# A minibinder against a HicB family antitoxin

The target is a HicB family antitoxin from a type II toxin-antitoxin system of Bacteroidales.

Target sequence: MDRASKNVHFEGKWEGANKQVEVKLSLIIFEDSGSQVVYCPALDVYGYGVTEKEALDSFKVCLGEFLKYTLNKGTLHSEMAKMGWTIRKKKFTPPLFSKLLKINEDFSDIFNNHNFKKIDQNINIPILA

Starting binder, 63 residues: NKEEFLEYLLSEKNLSSKIAKEVKERMKEVIKKIPNPSDKLLEMLFRSIVRLVKLKFQAEEKQ

Modelled complex:
């Protein structure tokens, strides 16, 4: 039985994709004036709400939209490459946190100006042949 | 007020009318759901939503 620890667990199926790769995303969770925000710096996707659960649910919706839209247009790999991912046929490697801090101003602001916690999330990313 | 800030953010971008309409609708839901967001958070969410809406309409161009 797989049980969530500090990591958020996502499940999903990607229609129209023949194969999937499981990757581990690092998410940061922080508070802004009584609201909760979930941010994935490697994909530049946000979630928000008044509770952590709401923010995570919001993030899941936005992540799903990002993957769906880029899959439908065949732009997923190019969008990830723009954000610093290394993409091979069977292996997707996110950019290092240190690189993200240098190239992503929003992440740098959050990292330097908020108390946050980091969680890891497993997701399935579709591969197009 | 936050709706005035949203109109300012929209005016700074040259978005097509259908993209701007959906971005505005999504940002109104943000303002409704979270209490008193900082201007910085609204800017971050606005940029994220613009990106996502642009990707949505690119995906729908096949239609």
């Amino acid at each position: 039985m797989d049980r969530a620890s500090k990591n958020v667990h996502f499940e999903g199926k990607w229609e129209g994709a023949n194969k999937q790769v499981e990757v581990k995303l690092s998410l940061i969770i922080f508070e802004d004036s009584g609201s909760q925000v979930v941010y994935c710096p490697a994909l530049d996707v946000y979630g928000y709400g008044v509770t952590e659960k709401e923010a995570l649910d919001s993030f899941k919706v936005c992540l799903g939209e990002f993957l769906k839209y880029t899959l439908n247009k065949g732009t997923l790999h190019s969008e990830m490459a723009k954000m610093g991912w290394t993409i091979r046929k069977k292996k997707f490697t996110p950019p290092l946190f240190s690189k993200l801090l240098k190239i992503n101003e929003d992440f740098s602001d959050i990292f330097n100006n908020h108390n946050f916690k980091k969680i890891d999330q497993n997701i399935n990313i579709p591969i197009l042949a | 007020n936050k709706e005035e800030f949203l109109e300012y953010l929209l005016s700074e971008k040259n978005l097509s009318s259908k993209i701007a309409k959906e971005v505005k609708e999504r940002m109104k839901e943000v303002i409704k759901k979270i209490p008193n967001p900082s201007d910085k958070l609204l800017e971050m969410l606005f940029r994220s939503i613009v990106r996502l809406v642009k990707l949505k309409f690119q995906a729908e161009e096949k239609q």

The site spans target strands bearing Asp32, Tyr46 and Tyr48, a helical stretch bearing Phe66, Tyr69 and Lys73, and an acidic patch at Asp106 and Asp109. The binder meets it mainly through helix 3, with help from helix 2 and the loop between them.

All structures and outcomes here are model predictions, untested by experiment. Each candidate mutates the running best, initially the starting binder, and is compared with it.

## Helix 3 and its approaches

Q58Y+K62R leaves predicted binding unchanged. Near the end of helix 3, Tyr58 keeps the backbone hydrogen bond that Gln58 makes to target Lys73 and lays its ring against Lys73 and Thr75. Arg62 loses the lysine's faint contact with target Asn72. The starting binder stays in place.

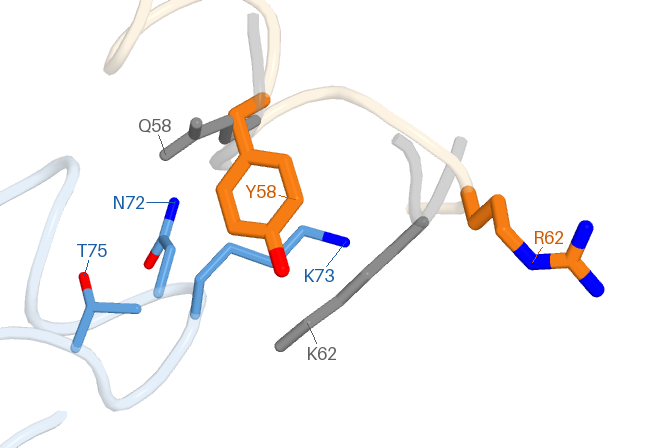
Q58Y+K62R near target Asn72, Lys73 and Thr75, with old side chains gray, new ones orange and target residues blue. Throughout, dashed lines are the polar contacts of just the one model drawn; the description keeps to bonds found in a majority of the models.

L55M+Q58R is predicted to bind about as tightly as the running best. Met55 covers the same target residues as leucine, Phe66, Tyr69, Thr70 and Glu79, as suits a similarly sized hydrophobic side chain. Arg58 gives up the backbone hydrogen bond and brings positive charge close to target Lys73, without an evident net penalty.

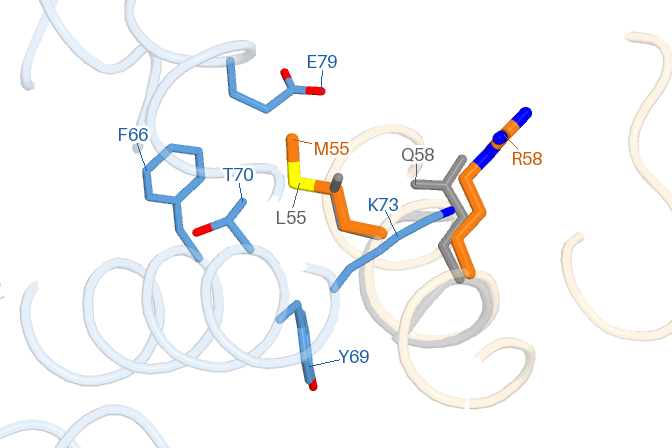
L55M+Q58R beside target Phe66, Tyr69, Thr70, Lys73 and Glu79.

With R26Y+K40R, predicted binding holds steady. Tyr26 in helix 2 cannot keep the arginine's salt bridge to target Glu65. In helix 3, Arg40 forms salt bridges with target Asp106 and Asp109, where lysine only grazed Asp109. Gain and loss may cancel.

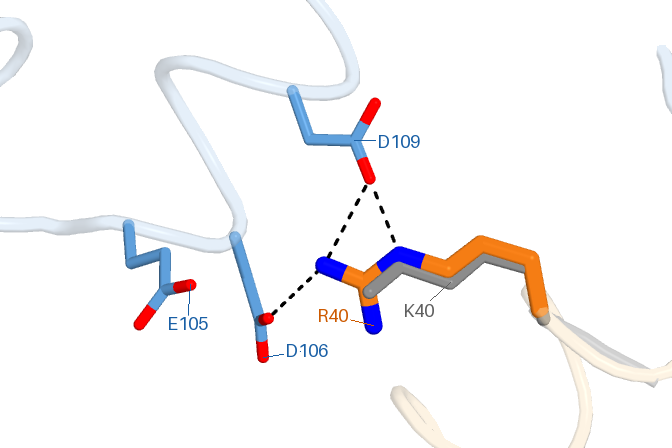
K40R beside target Glu105, Asp106 and Asp109.

P35T+L45F is expected to be a weaker binder and is set aside. Loop residue Pro35 rests on target Val50, whereas threonine only brushes Ser33 and Ser35. Phe45 retains the leucine's contacts with target Tyr46 and Tyr48 and adds Val37, but binder Ile34 leaves target Gly49. The larger ring or the missing proline may shift the loop.

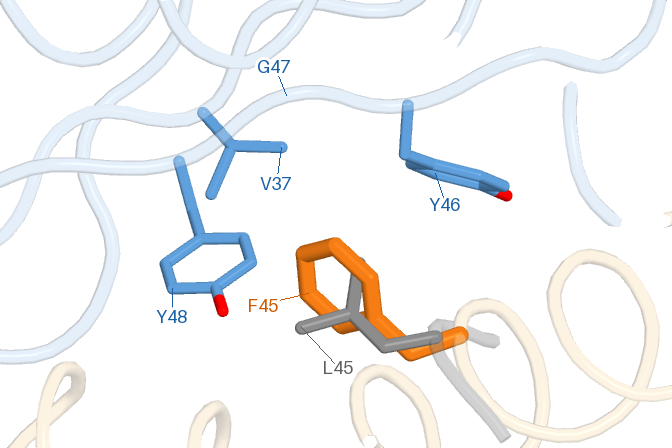
L45F against target Val37, Tyr46 and Tyr48.

K56N+E61F makes no appreciable difference to predicted binding. Asn56 touches target Tyr69 as lysine does. Phe61 loses the glutamate's salt bridge to target Lys73, and binder Ala59 slips off Tyr69, so these contacts near the helix end appear dispensable.

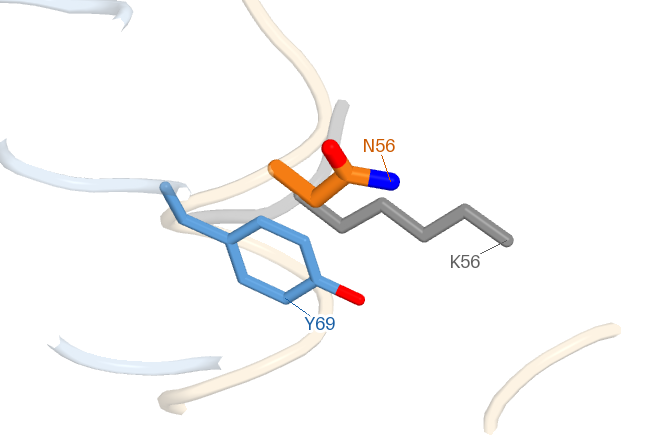
K56N beside target Tyr69.

S38V+L45F is predicted to bind more weakly. Loop residue Ser38 hydrogen-bonds to target Asp32 through both backbone and side chain; valine has no hydroxyl and keeps neither bond. Phe45 again reaches target Val37, while binder Leu41 loses that contact and Ile34 again leaves target Gly49. The repetition suggests that phenylalanine crowds its neighbors, although it is never tried alone.

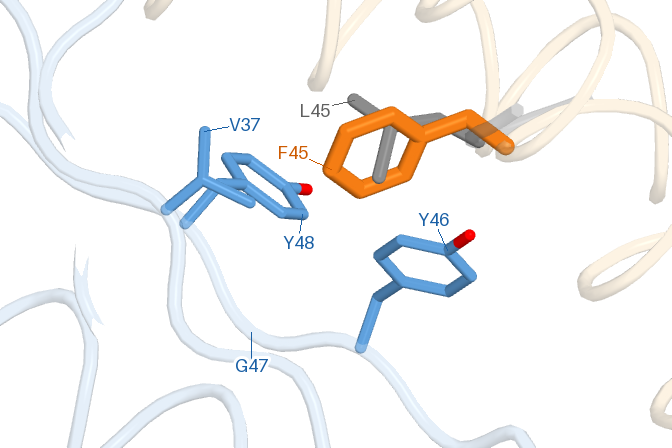
L45F among target Val37, Tyr46, Gly47 and Tyr48.

For L45Q+R51K, predicted binding is reduced. Polar Gln45 retains target Tyr46 but loses Tyr48. Arg51, midway along helix 3, hydrogen-bonds to the backbone of target Leu43 and Asp44 and lies against Phe66 and Met83. Lysine trades all this for a salt bridge to Asp44, so charge alone may not replace the broad guanidinium group.

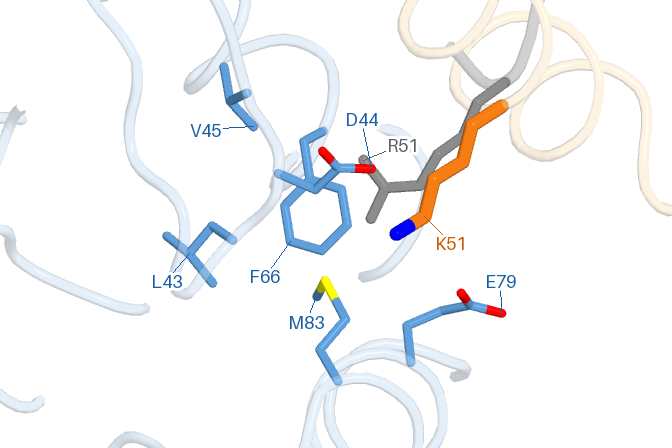
R51K near target Leu43, Asp44, Phe66 and Met83.

## Helices 1 and 2 and the middle of helix 3

E3Y+K28R is expected to bind much as the starting binder does. Neither position 3 in helix 1 nor position 28 in helix 2 holds a lasting contact with the target, before or after mutation.

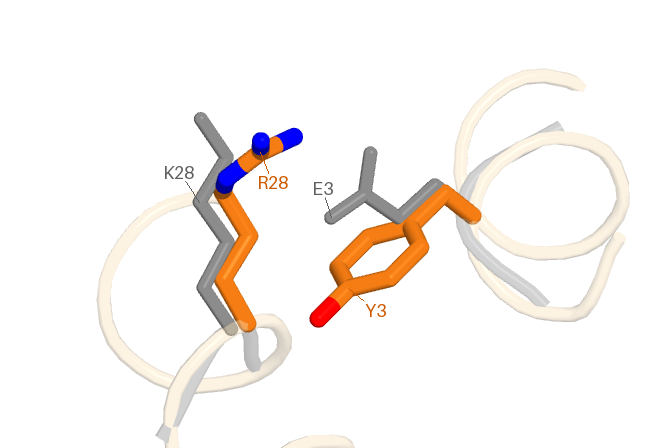
E3Y+K28R, with no target residue close enough to draw.

V30A+R51A is predicted to bind more weakly. Ala30 in helix 2 still touches target Tyr48, as valine does, but Ala51 reaches none of the arginine's partners. Binder Ser48 gains a hydrogen bond to the backbone of target Asp44, apparently too little to compensate. Losing arginine is the likelier cause.

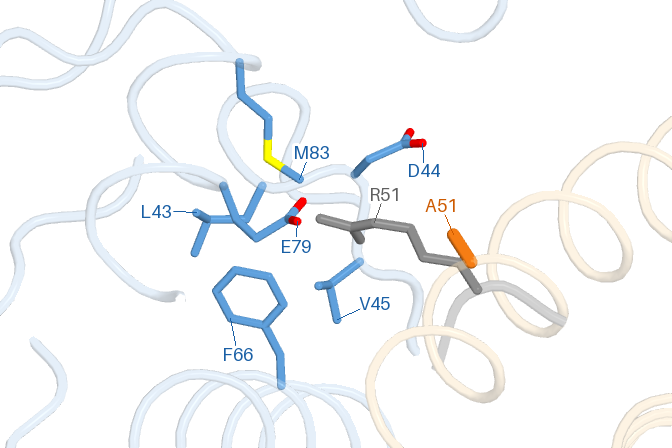
R51A near target Leu43, Asp44, Phe66 and Met83.

Predicted binding is unchanged by K33R+P37K. Arg33 in helix 2 leans on target Tyr48 just as lysine does, both offering a long aliphatic stem. In the loop, Lys37 only skims target Asp32 and Ser33, adding little to the proline's marginal contact.

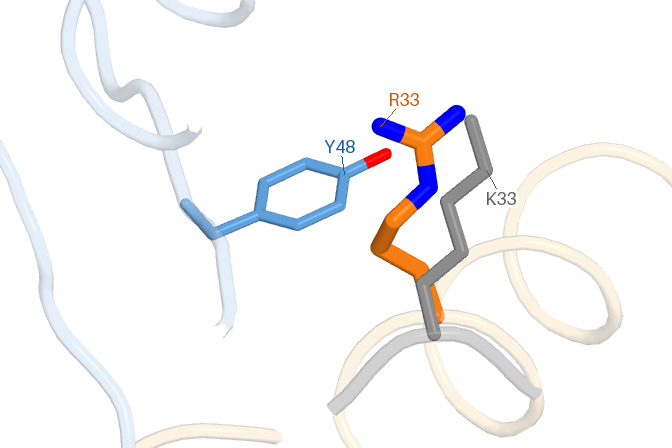
K33R beside target Tyr48.

M44K+A59S is predicted to bind more tightly and becomes the running best. In helix 3, Lys44 preserves the methionine's contacts with target Tyr46, Asp106 and Ile110 and adds a salt bridge to Asp109. A hydrocarbon stem with a positive tip suits this border between nonpolar and acidic surface. Ser59 touches target Tyr69 as alanine did, so lysine is the more plausible contributor, though the pair is not separated.

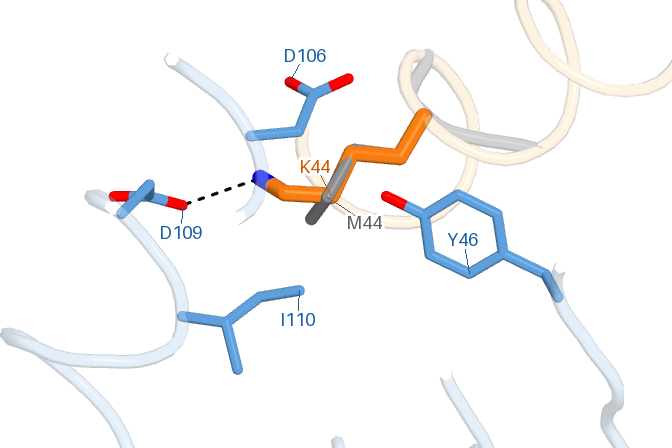
M44K among target Tyr46, Asp106, Asp109 and Ile110.

K33R+L55F is expected to be neither stronger nor weaker than this new running best. Arg33 stays on target Tyr48 but lacks the contact that Lys33 now makes with Glu54. Phe55 meets the same target residues as leucine, suggesting that this patch accepts several hydrophobic shapes.

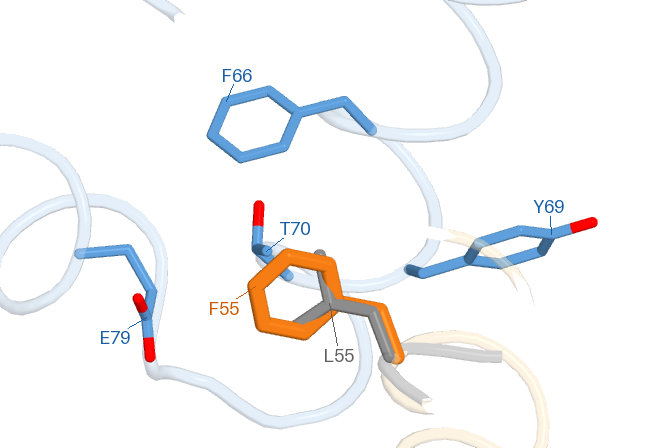
L55F against target Phe66, Tyr69, Thr70 and Glu79.

## The loop and both ends of helix 3

R26K+L41Y reduces predicted binding. Lys26 loses the salt bridge to target Glu65. Early in helix 3, Leu41 sits on target Asp32 and Val37; tyrosine leaves Val37, reaches Phe30 and Ile110, and hydrogen-bonds to His114. Meanwhile binder Lys44 loses close packing with target Asp109 and Ile110, so the ring may gain its contacts at a neighbor's expense.

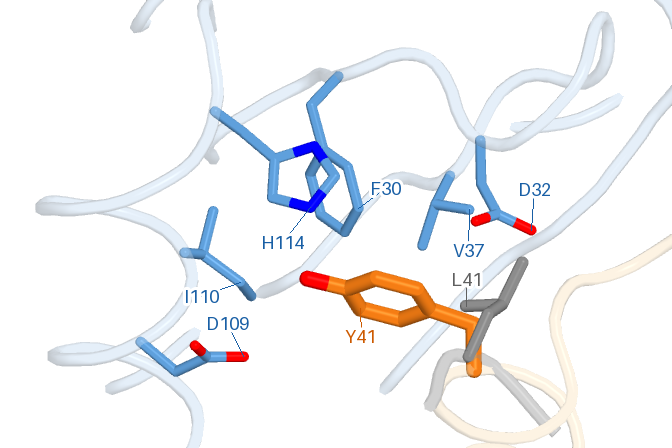
L41Y among target Phe30, Asp32, Val37, Ile110 and His114.

P37Q+Q63K has no clear effect on predicted binding. Gln37 lightly touches target Asp32, Ser33 and Ser35, and terminal Lys63 is as loosely associated with target Lys73 as glutamine is. Both positions remain peripheral.

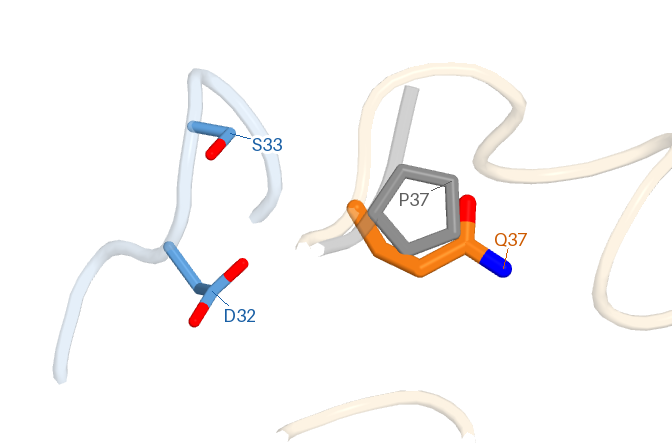
P37Q near target Asp32 and Ser33.

With K24R+Q58E, predicted binding is improved, and both mutations join M44K+A59S in the running best. Position 24 in helix 2 stays away from the target. Gln58 has only a faint contact with target Lys73 in the preceding design, whereas Glu58 lies against it and forms a salt bridge; binder Leu55 also reaches Lys73. Charge pairing probably explains the gain, consistent with tyrosine and arginine bringing none at position 58.

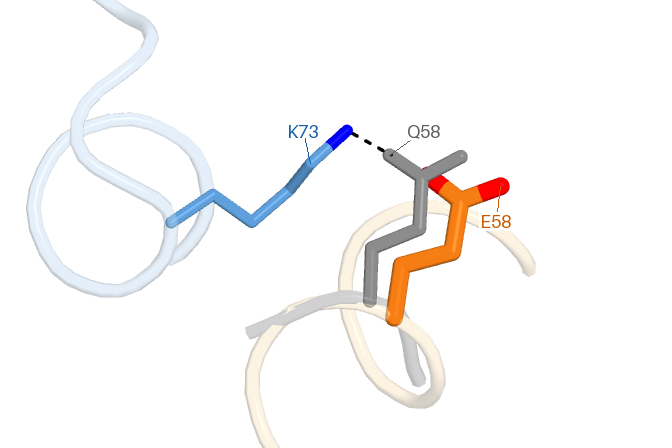
Q58E beside target Lys73.

L41A+L52N is expected to be a weaker binder than the updated running best. Ala41 keeps target Asp32 but falls short of Val37. Asn52 exchanges the leucine's packing against target Cys62 and Phe66 for a hydrogen bond to the Cys62 backbone. Binder Lys44 also loses a salt bridge it has acquired with target Asp106. Both mutations remove hydrophobic surface, a plausible cost.

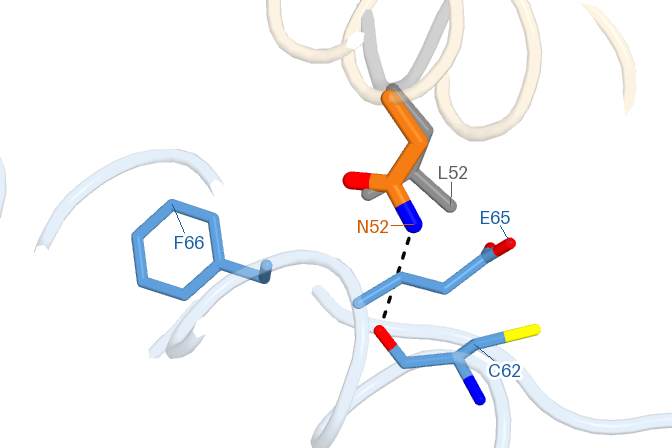
L52N near target Cys62, Glu65 and Phe66.

P37A+E43G is predicted to match the running best. Ala37 remains at the fringe of target Asp32 and Ser35, and position 43 in helix 3 has no stable partner on the target. Binder Lys44 loses its bridge to target Asp106 here too, suggesting that this bridge is not decisive.

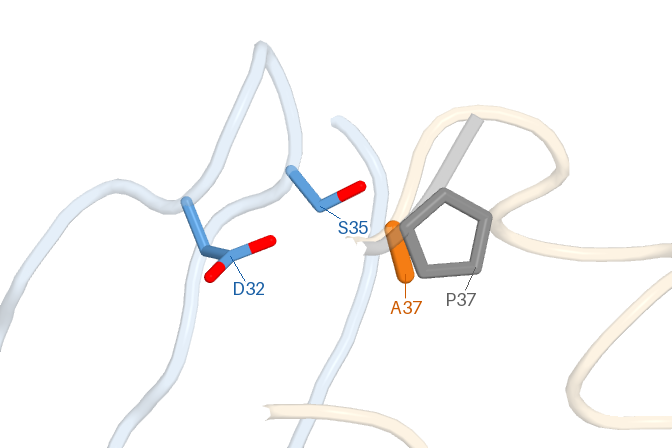
P37A near target Asp32 and Ser35.

## The outer edge and the acidic patch

N14G+E29H leaves predicted binding where it is. Loop position 14 is out of contact as either asparagine or glycine. His29 in helix 2 just reaches target Tyr48, which glutamate does not, apparently too lightly to matter.

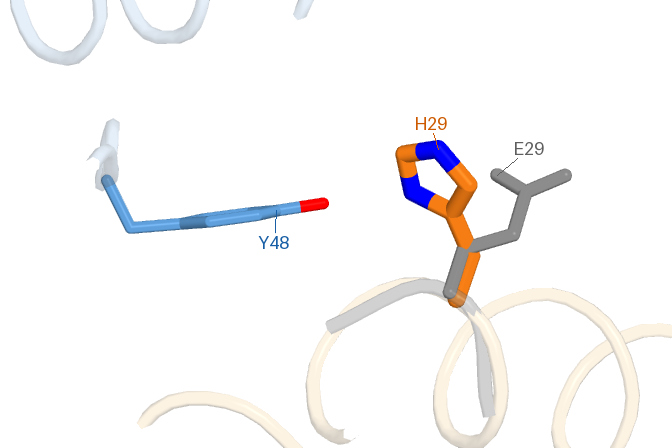
E29H near target Tyr48.

K44L+R51F is predicted to bind more weakly and is not kept. Leu44 still touches target Tyr46 and Asp106 but loses Ile110 and the salt bridges to Asp106 and Asp109. Phe51 contacts target Phe66 and Met83 yet cannot donate the arginine's hydrogen bonds. Nonpolar contact seems a poor substitute for these polar interactions.

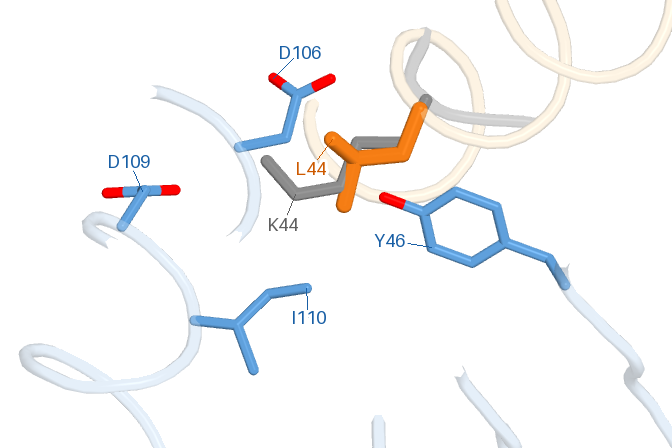
K44L among target Tyr46, Asp106, Asp109 and Ile110.

## The whole interface

The best design overall carries K24R+M44K+Q58E+A59S. It has a confidently modelled interface and is predicted to bind more tightly than the starting binder.

Final sequence: NKEEFLEYLLSEKNLSSKIAKEVRERMKEVIKKIPNPSDKLLEKLFRSIVRLVKLKFESEEKQ

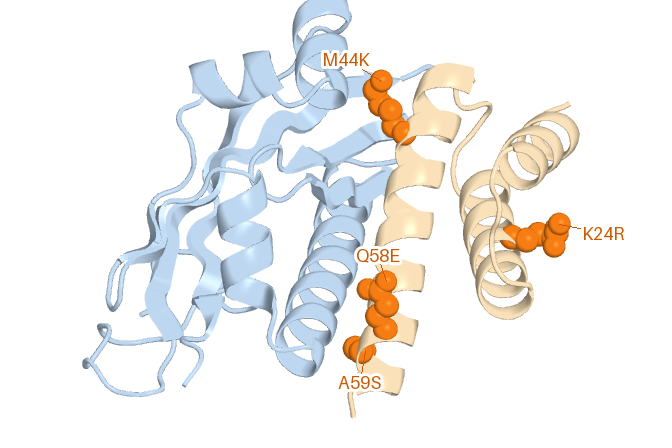
The final complex, with the target pale blue, the binder pale orange and side chains that differ from the start as orange spheres.

The predictions favor a binder whose helix 3 combines hydrophobic packing with well-placed charges: lysine at 44 toward target Asp106 and Asp109, glutamate at 58 toward target Lys73, and arginine at 51 to hydrogen-bond with the backbone of target Leu43 and Asp44. Every candidate replacing Arg51 is predicted to be weaker, though each carries another mutation.

Leucine is favored at binder positions 41, 45 and 52, facing target Val37, the Tyr46 and Tyr48 pair, and Phe66, respectively. Position 55 accepts leucine, methionine or phenylalanine. In the loop, the predictions support keeping Pro35 and Ser38, the latter for its hydrogen bonds to target Asp32, while position 37 and the outlying positions tolerate variety.

On the evidence of these paired mutations, the predictions argue against aromatic rings at 41 or 45, shrinking 41, polar side chains at 45 or 52, and stripping the positive groups from 44 and 51.